The target is a DUF5675 domain-containing protein from Gammaproteobacteria.

Target sequence: MVELERWAYTPVGVFGTLRIGRWSCYTVERPWAGNRPNVSCIPEGVYPLRMRRSGVVTRSTGGEYQEGWEVCDVPGRTFIMLHPANTMDDLEGCIGPGEDIGVVRGKWSVTHSRAAFRELMDQLDERDEWTLDIRPFRVQWP

Starting minibinder sequence: MIHIFVKIMIKLFSEPHPDPDDKEEIKKMIKAVEEEEKKLKEKKNKSEEDKKSLKFLGFMKKELEEYLKKV

Modelled complex:
């Protein structure tokens, strides 16, 4: 299972932790805007992941990859990918992994996103079935 | 080890899905950053982590203030 816990919600980015077993990284997404295509992050929920060919994966990896994992069955959304990105401006609803949190071009960001993406691709064996569980922040929730 | 910036972001911004068009919500976020800045500035023995946190809070505040101008 792939788990995404969102833990910071700001008008300039939503940040979280993506976990696959003992491996984890940070993520950045766009702020929630009512699930509007190309503007909003996707809703919390459980979604199947499927490998597919992707232009955004190709461009964002400099051609190192031509395929990536699509987050499927999102109501009203299509082509939601995991792909390298540093800030919300690099995303239209997709999810950007990073090894660290920082500031890039004066914006709150994840850093080392291509490296984090490579690690993520190594964790997800395409022969297995994967789901993504996106959850809101619950650390202190009784 | 939890990253110090992650701890700050959780403390300040863990309430889900604030309304990005609500100026009062954005102002509350800026005030929360300012309160955290004040606590660290008043600390008499600042660690290197404290100094990094102050720099990060400065970027947070600046970016939120720029966003507020657009609302």
């Amino acid at each position: 299972m792939v788990e995404l816990e969102r833990w910071a919600y700001t008008p300039v980015g939503v940040f979280g932790t993506l976990r696959i077993g003992r491996w984890s990284c940070y993520t950045v997404e766009r702020p929630w805007a009512g699930n509007r295509p190309n503007v909003s992050c996707i809703p919390e929920g459980v979604y199947p992941l499927r490998m597919r060919r992707s232009g955004v994966v190709t461009r964002s990896t400099g051609g190192e990859y031509q395929e990536g994992w699509e987050v499927c069955d999102v109501p009203g959304r299509t082509f939601i990918m995991l792909h390298p990105a540093n800030t919300m401006d690099d995303l239209e609803g997709c999810i950007g992994p990073g090894e660290d949190i920082g500031v890039v071009r004066g914006k709150w960001s994840v850093t080392h996103s291509r490296a984090a993406f490579r690690e993520l691709m190594d964790q997800l064996d395409e022969r297995d079935e994967w789901t993504l569980d996106i959850r809101p922040f619950r650390v202190q929730w009784p | 080890m939890i990253h110090i910036f992650v701890k700050i972001m959780i403390k300040l911004f863990s309430e889900p899905h604030p309304d990005p068009d609500d100026k009062e919500e954005i102002k509350k976020m800026i005030k929360a950053v300012e309160e955290e800045e004040k606590k660290l500035k008043e600390k008499k023995n600042k660690s290197e982590e404290d100094k990094k946190s102050l720099k990060f809070l400065g970027f947070m505040k600046k970016e939120l203030e720029e966003y507020l101008k657009k609302v």

All structures and binding effects described here are computed predictions, not measurements.

## Candidate 1: F59V

Problem: In what direction, if any, would F59V move predicted binding to the target?

Solution: Upward, so this becomes the baseline. In the binder's third helix, Phe59 lies against target Val103. The smaller valine keeps that contact and adds target Lys107, suggesting that a compact hydrophobic group suits the spot. Binder Lys52 also forms a salt bridge to target Asp100, though binder Met9 and Phe13 give up some packing.

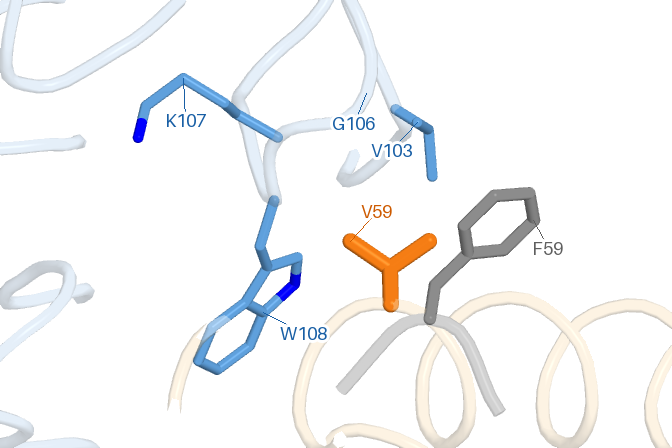
F59V near target Val103, Lys107 and Trp108, with the old side chain gray, the new one orange and target residues blue. Each close-up shows one of several predicted models, with close polar atoms joined by dashes; some don't hold up in repeat predictions, and the text doesn't count them.

## Candidate 2: F5Y

Problem: Is predicted binding lower or higher after F5Y?

Solution: Higher, and the swap is kept. In the binder's first helix, either ring rests on target Ile101 and Trp108, and the added hydroxyl finds no hydrogen-bond partner on the target. The benefit may be indirect: binder Met9 regains target Ala8 and Phe15, and binder Phe56 forms a backbone hydrogen bond to Trp108, although the Lys52 salt bridge disappears.

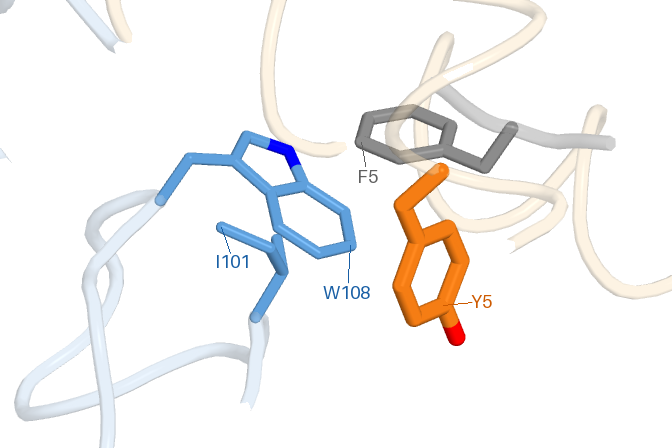
F5Y beside target Ile101 and Trp108.

## Candidate 3: H17Y

Problem: Assess whether the H17Y variant is likely to gain or lose affinity for the target.

Solution: It is predicted to gain affinity and becomes the baseline. Binder His17, in the loop after the first helix, touches target Tyr9 and Trp32 and hydrogen-bonds to Glu44. Tyrosine does the same, and also packs against Glu44 and hydrogen-bonds to target Arg6. The first helix adjusts too, with binder Phe13 returning to target Trp108, so the gain need not arise at position 17 itself.

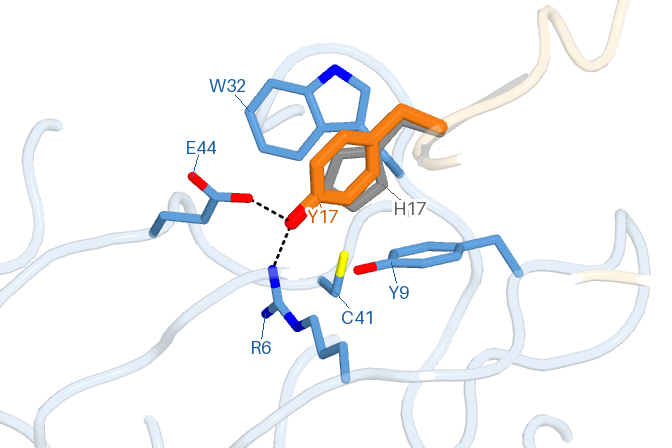
H17Y among target Arg6, Tyr9, Trp32 and Glu44.

## Candidate 4: E66D

Problem: What happens to binding when the binder carries E66D?

Solution: Predicted binding stays about level, and the baseline stands. The swap shortens an acidic side chain in the third helix, and neither version makes lasting contact with the target.

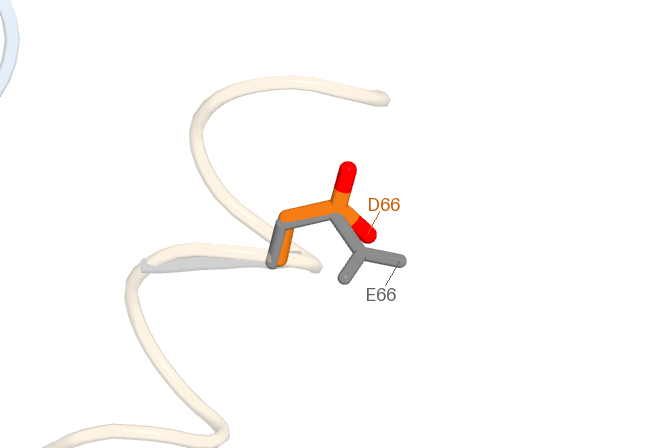
E66D, with no target residue near enough to draw.

## Candidate 5: M9H/S14E/E15R/M29S

Problem: Classify the effect of M9H/S14E/E15R/M29S on binding as increased, decreased or unchanged.

Solution: Greatly decreased in the prediction, so the swaps are dropped. In the baseline, binder Met9 nestles among target Trp7, Ala8, Phe15, Ile101 and Trp108. In the binder's loop, Ser14 touches target Phe137 and Glu15 grazes target Tyr9, while Met29 in the second helix meets target Pro11.

The variant cannot be placed on the target with confidence, so its contacts are unknown. Putting polar or charged groups against hydrophobic surfaces is a plausible cause, but no single swap can be blamed.

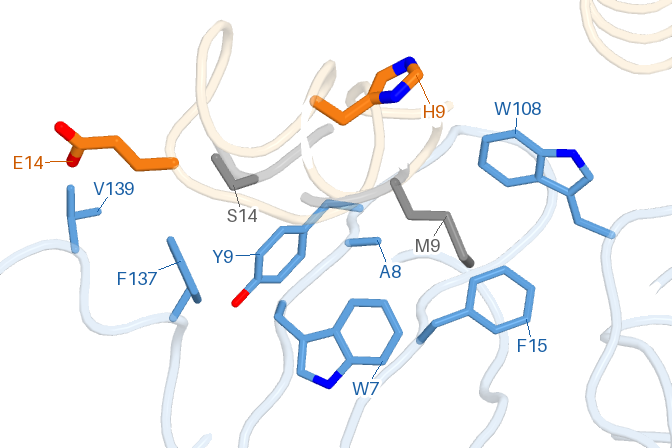
M9H and S14E, with the variant laid onto the earlier pose, near target Trp7, Phe15, Trp108 and Phe137.

## Candidate 6: F56S

Problem: In what direction, if any, would F56S move predicted binding?

Solution: Sharply downward, and the baseline stays. From the binder's third helix, Phe56 covers target Ile101, Val103 and Trp108 and makes a backbone hydrogen bond to Trp108. Serine holds none of these contacts, and binder Val59, Met60 and Tyr67 also lose packing. The large ring probably anchors this helix on a hydrophobic patch that a small polar group cannot cover.

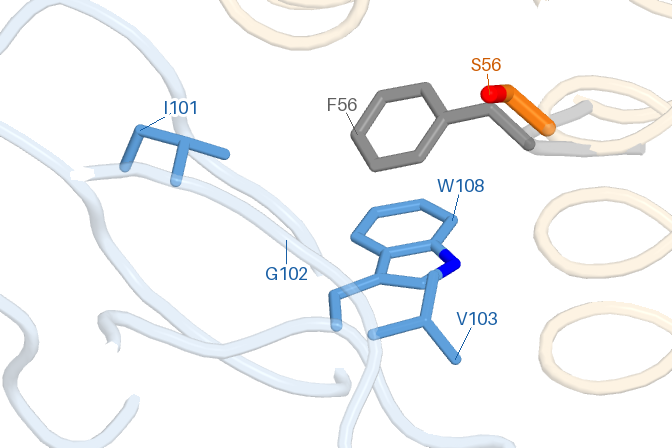
F56S beside target Ile101, Val103 and Trp108.

## Candidate 7: M1E/Y5R/V6K/E63L

Problem: Is predicted binding lower or higher after M1E/Y5R/V6K/E63L?

Solution: Much lower, so nothing is carried forward. Binder position 1 stays clear of the target. Arg5 trades tyrosine's packing on target Ile101 and Gly102 for a hydrogen bond to the Ile101 backbone. Lys6 keeps valine's contact with target Trp7 but loses Tyr26.

In the third helix, Leu63 still touches target Lys107 but loses Val12, and it cannot make glutamate's hydrogen bond to the Trp108 backbone. Both the new charges on a hydrophobic face and the missing bond could contribute.

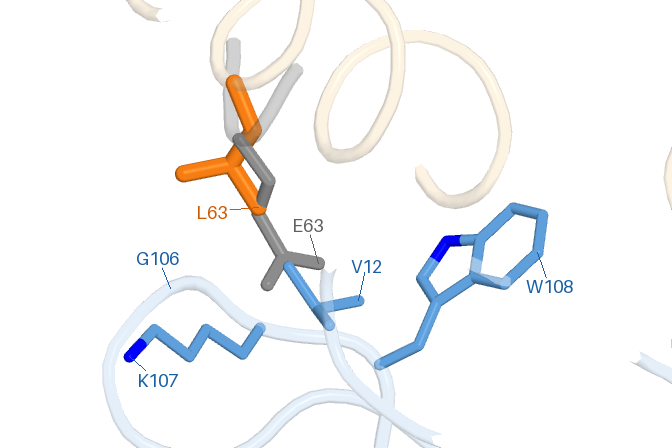
E63L near target Val12, Lys107 and Trp108.

## Candidate 8: D21H

Problem: Assess whether the D21H variant is likely to gain or lose affinity.

Solution: It is predicted to lose affinity and is set aside. Neither residue at this binder loop position steadily touches the target. Farther off, binder Tyr5 moves from target Gly102 to Trp108, binder Met9 loses target Ile101, and binder Phe13 loses Trp108. Aspartate may help shape the loop, but the contacts give no direct explanation.

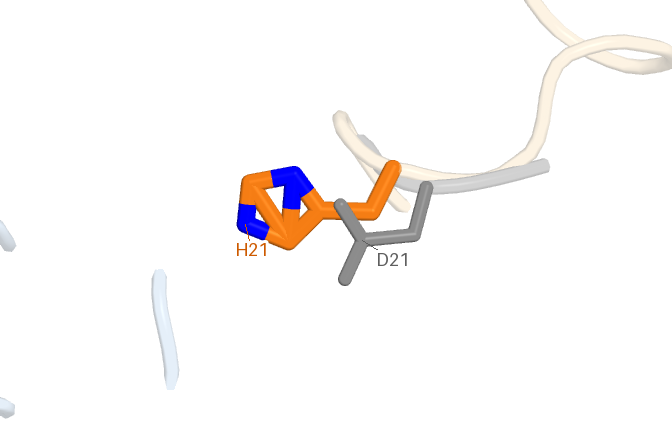
D21H, with no target residue close enough to show.

## Candidate 9: P20I

Problem: What happens to binding when the binder carries P20I?

Solution: It is expected to stay roughly level, so the baseline keeps proline. Binder Pro20 only brushes target Trp32 from the loop, whereas isoleucine packs against target Pro11 and Pro31. Binder Ile2 also reaches target Trp141, while binder Met9 loses target Ala8. Added contact does not always bring a predicted gain.

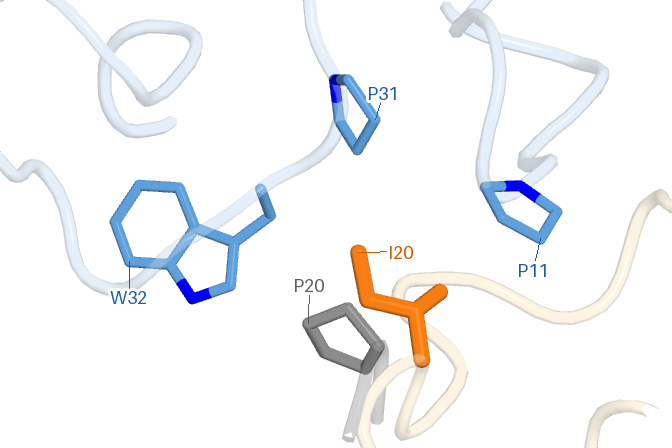
P20I near target Pro11, Pro31 and Trp32.

## Candidate 10: K39R

Problem: Classify the effect of K39R on binding as increased, decreased or unchanged.

Solution: Essentially unchanged in the prediction, and the swap is not kept. It preserves a positive charge in the binder's second helix, where neither side chain engages the target.

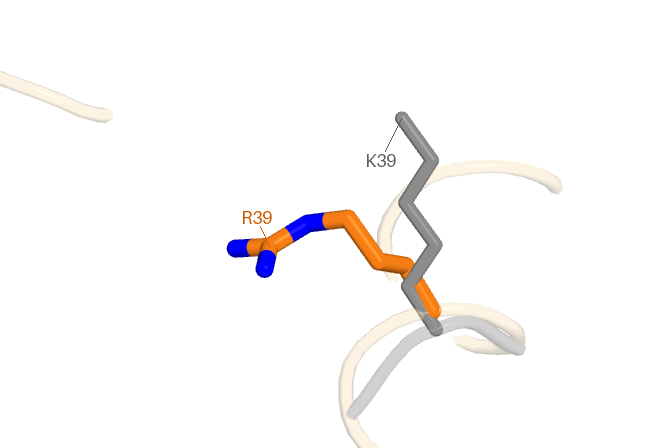
K39R, with no target residue within drawing range.

## Candidate 11: M60I

Problem: In what direction, if any, would M60I move predicted binding?

Solution: Steeply downward, so the baseline holds. Binder Met60 reaches from the third helix to target Thr10, Val12 and Trp108, and isoleucine retains only Trp108. Binder Phe56 also loses its backbone hydrogen bond to Trp108, and binder Val59 its packing there. Isoleucine branches close to the backbone, and that bulk may keep the helix from seating properly.

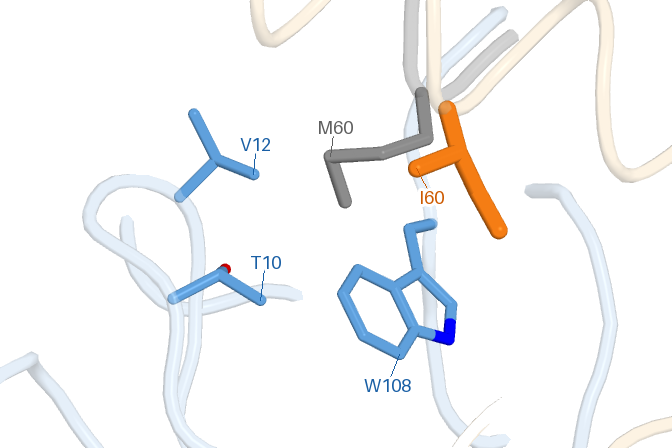
M60I beside target Thr10, Val12 and Trp108.

## Candidate 12: M1S/S53V/M60G/E63Q

Problem: Is predicted binding lower or higher after M1S/S53V/M60G/E63Q?

Solution: Higher, and all four swaps enter the baseline. Binder positions 1 and 53 have no stable target contact before or after. Gly60 gives up methionine's packing and only skims target Trp108. Gln63, like glutamate, lies against target Val12 and Lys107 and hydrogen-bonds to the Trp108 backbone. Binder Phe56 gains target Gly102 and binder Leu64 gains Val12, while binder Met9 and Tyr67 shed some packing.

No swap can be credited alone. Still, methionine's contacts are dispensable in this combination, which suggests that the trouble with Ile60 lies in its shape.

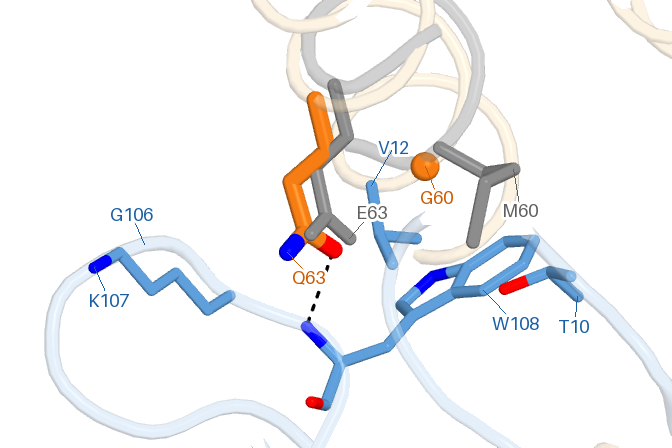
E63Q and M60G near target Thr10, Val12, Lys107 and Trp108.

## Candidate 13: E15K

Problem: Assess whether the E15K variant is likely to gain or lose affinity.

Solution: Likely neither; predicted affinity holds, and so does the baseline. Both side chains at this binder loop position merely graze target Tyr9, which may be why reversing the charge matters so little.

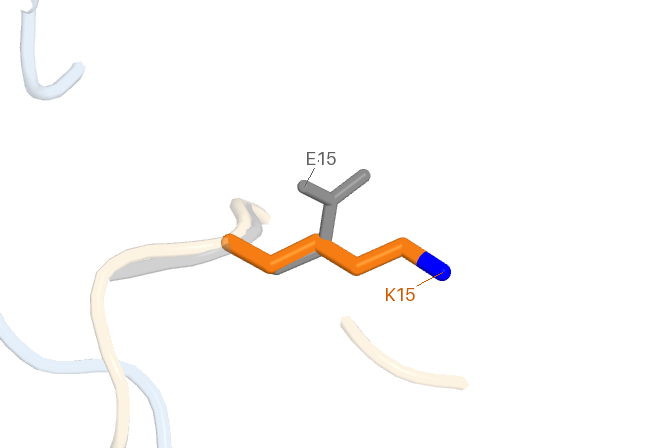
E15K, with no target residue near enough to appear.

## Candidate 14: L64V

Problem: What happens to binding when the binder carries L64V?

Solution: Predicted binding stays about level, and leucine remains. From the binder's third helix, both side chains pack against target Pro11 and Val12, so the smaller hydrophobic group seems sufficient.

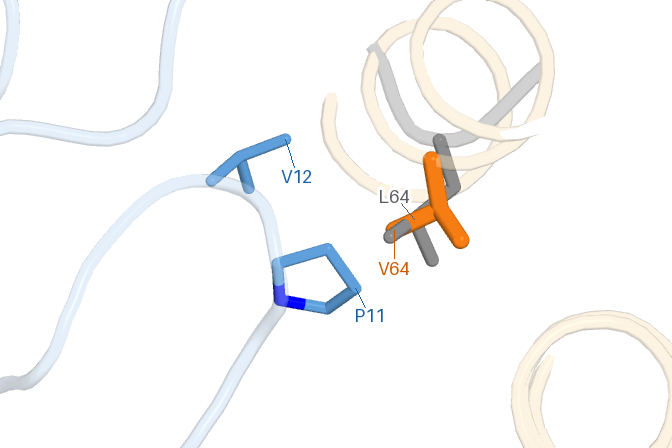
L64V against target Pro11 and Val12.

## Candidate 15: Y5H/V6I/F13Y/M29F

Problem: Classify the effect of Y5H/V6I/F13Y/M29F on binding as increased, decreased or unchanged.

Solution: Strongly decreased in the prediction, so the set is discarded. Binder His5 keeps target Ile101 and hydrogen-bonds to its backbone, but loses Gly102. Binder Ile6 adds Ile101 to valine's contacts, and binder Phe29 extends beyond target Pro11 to Thr10 and Trp108. Binder Tyr13 packs as phenylalanine does, on target Ala8, Thr10 and Trp108, yet loses the backbone-to-backbone hydrogen bond with target Tyr9.

In the binder's loop, Pro16 leaves Tyr9 and Tyr17 leaves target Glu44, though Asp21 gains a salt bridge to target Arg36. The added bulk may displace this segment, but the swaps' effects cannot be separated.

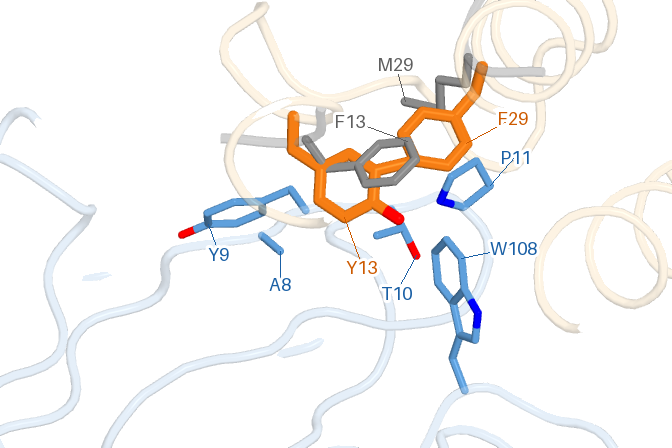
F13Y and M29F near target Tyr9, Thr10, Pro11 and Trp108.

## Candidate 16: Y17V

Problem: In what direction, if any, would Y17V move predicted binding?

Solution: In no clear direction, so the baseline keeps tyrosine. Valine touches only target Tyr9, giving up Trp32 and the hydrogen bonds to Arg6 and Glu44, and binder Pro18 slips off Tyr9. The contacts do not explain this tolerance, and it cautions against crediting the H17Y gain to a new hydrogen bond.

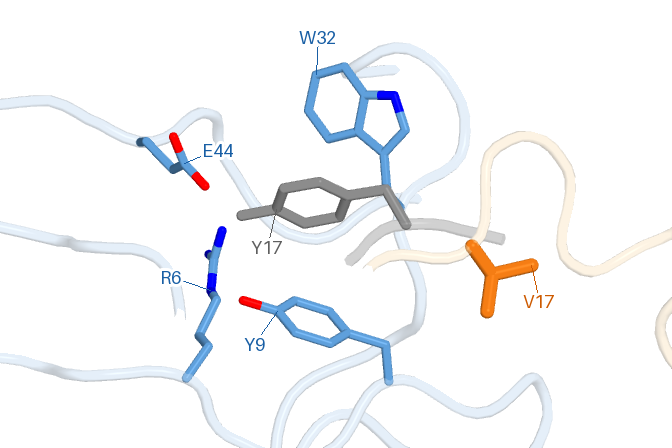
Y17V among target Arg6, Tyr9, Trp32 and Glu44.

## Candidate 17: M9R

Problem: Is predicted binding lower or higher after M9R?

Solution: Far lower, and the swap is rejected. Binder Met9 fits among target Trp7, Ala8, Phe15 and Trp108, whereas arginine makes no lasting contact and the binder shifts. Binder His3 loses its hydrogen bond to target Asp100, and binder Tyr5 and Val6 lose packing, while binder Ile26 and Met29 gain some. The site probably resists burying a polar or charged group, which also fits the result for the candidate carrying M9H.

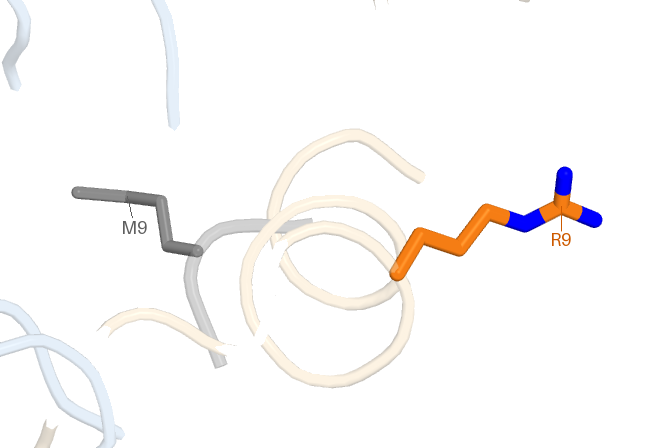
M9R, with the old binder laid onto the new pose and no target residue close enough to draw.

## What this target wants

The best design is candidate 12, which carries M1S/F5Y/H17Y/S53V/F59V/M60G/E63Q. Its interface is modelled with confidence, and it is predicted to bind far better than the starting binder.

Final sequence: SIHIYVKIMIKLFSEPYPDPDDKEEIKKMIKAVEEEEKKLKEKKNKSEEDKKVLKFLGVGKKQLEEYLKKV

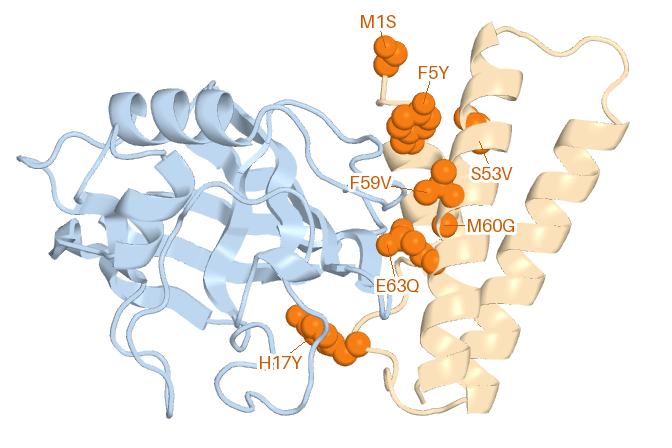
The final complex, with the target pale blue, the binder pale orange and side chains that differ from the start as orange spheres.

The predictions favor hydrophobic cover around target Trp108 and the nearby strands. Binder Met9 and Phe56 have the clearest support, since a charged or small polar replacement at the respective site is very costly alone. In the first helix, the favored designs also keep Tyr5 on target Ile101, Val6 on target Trp7 and Tyr26, and Phe13 with its backbone bonded to target Tyr9, though Val6 and Phe13 are changed only in combinations.

In the third helix, the predictions favor valine over phenylalanine at 59 and accept leucine or valine at 64. Position 60 takes methionine or, alongside other swaps, glycine. Position 63 appears to suit glutamate or glutamine, either of which can hydrogen-bond to the backbone of target Trp108. In the loop, tyrosine outperforms histidine at 17, although valine later does about as well. Binder positions 15, 20, 39 and 66 tolerate the single swaps tried.

The predictions argue against charges on the hydrophobic face of the first helix, a small polar residue at 56, isoleucine at 60, and histidine in place of Asp21, even though that residue makes no steady contact with the target.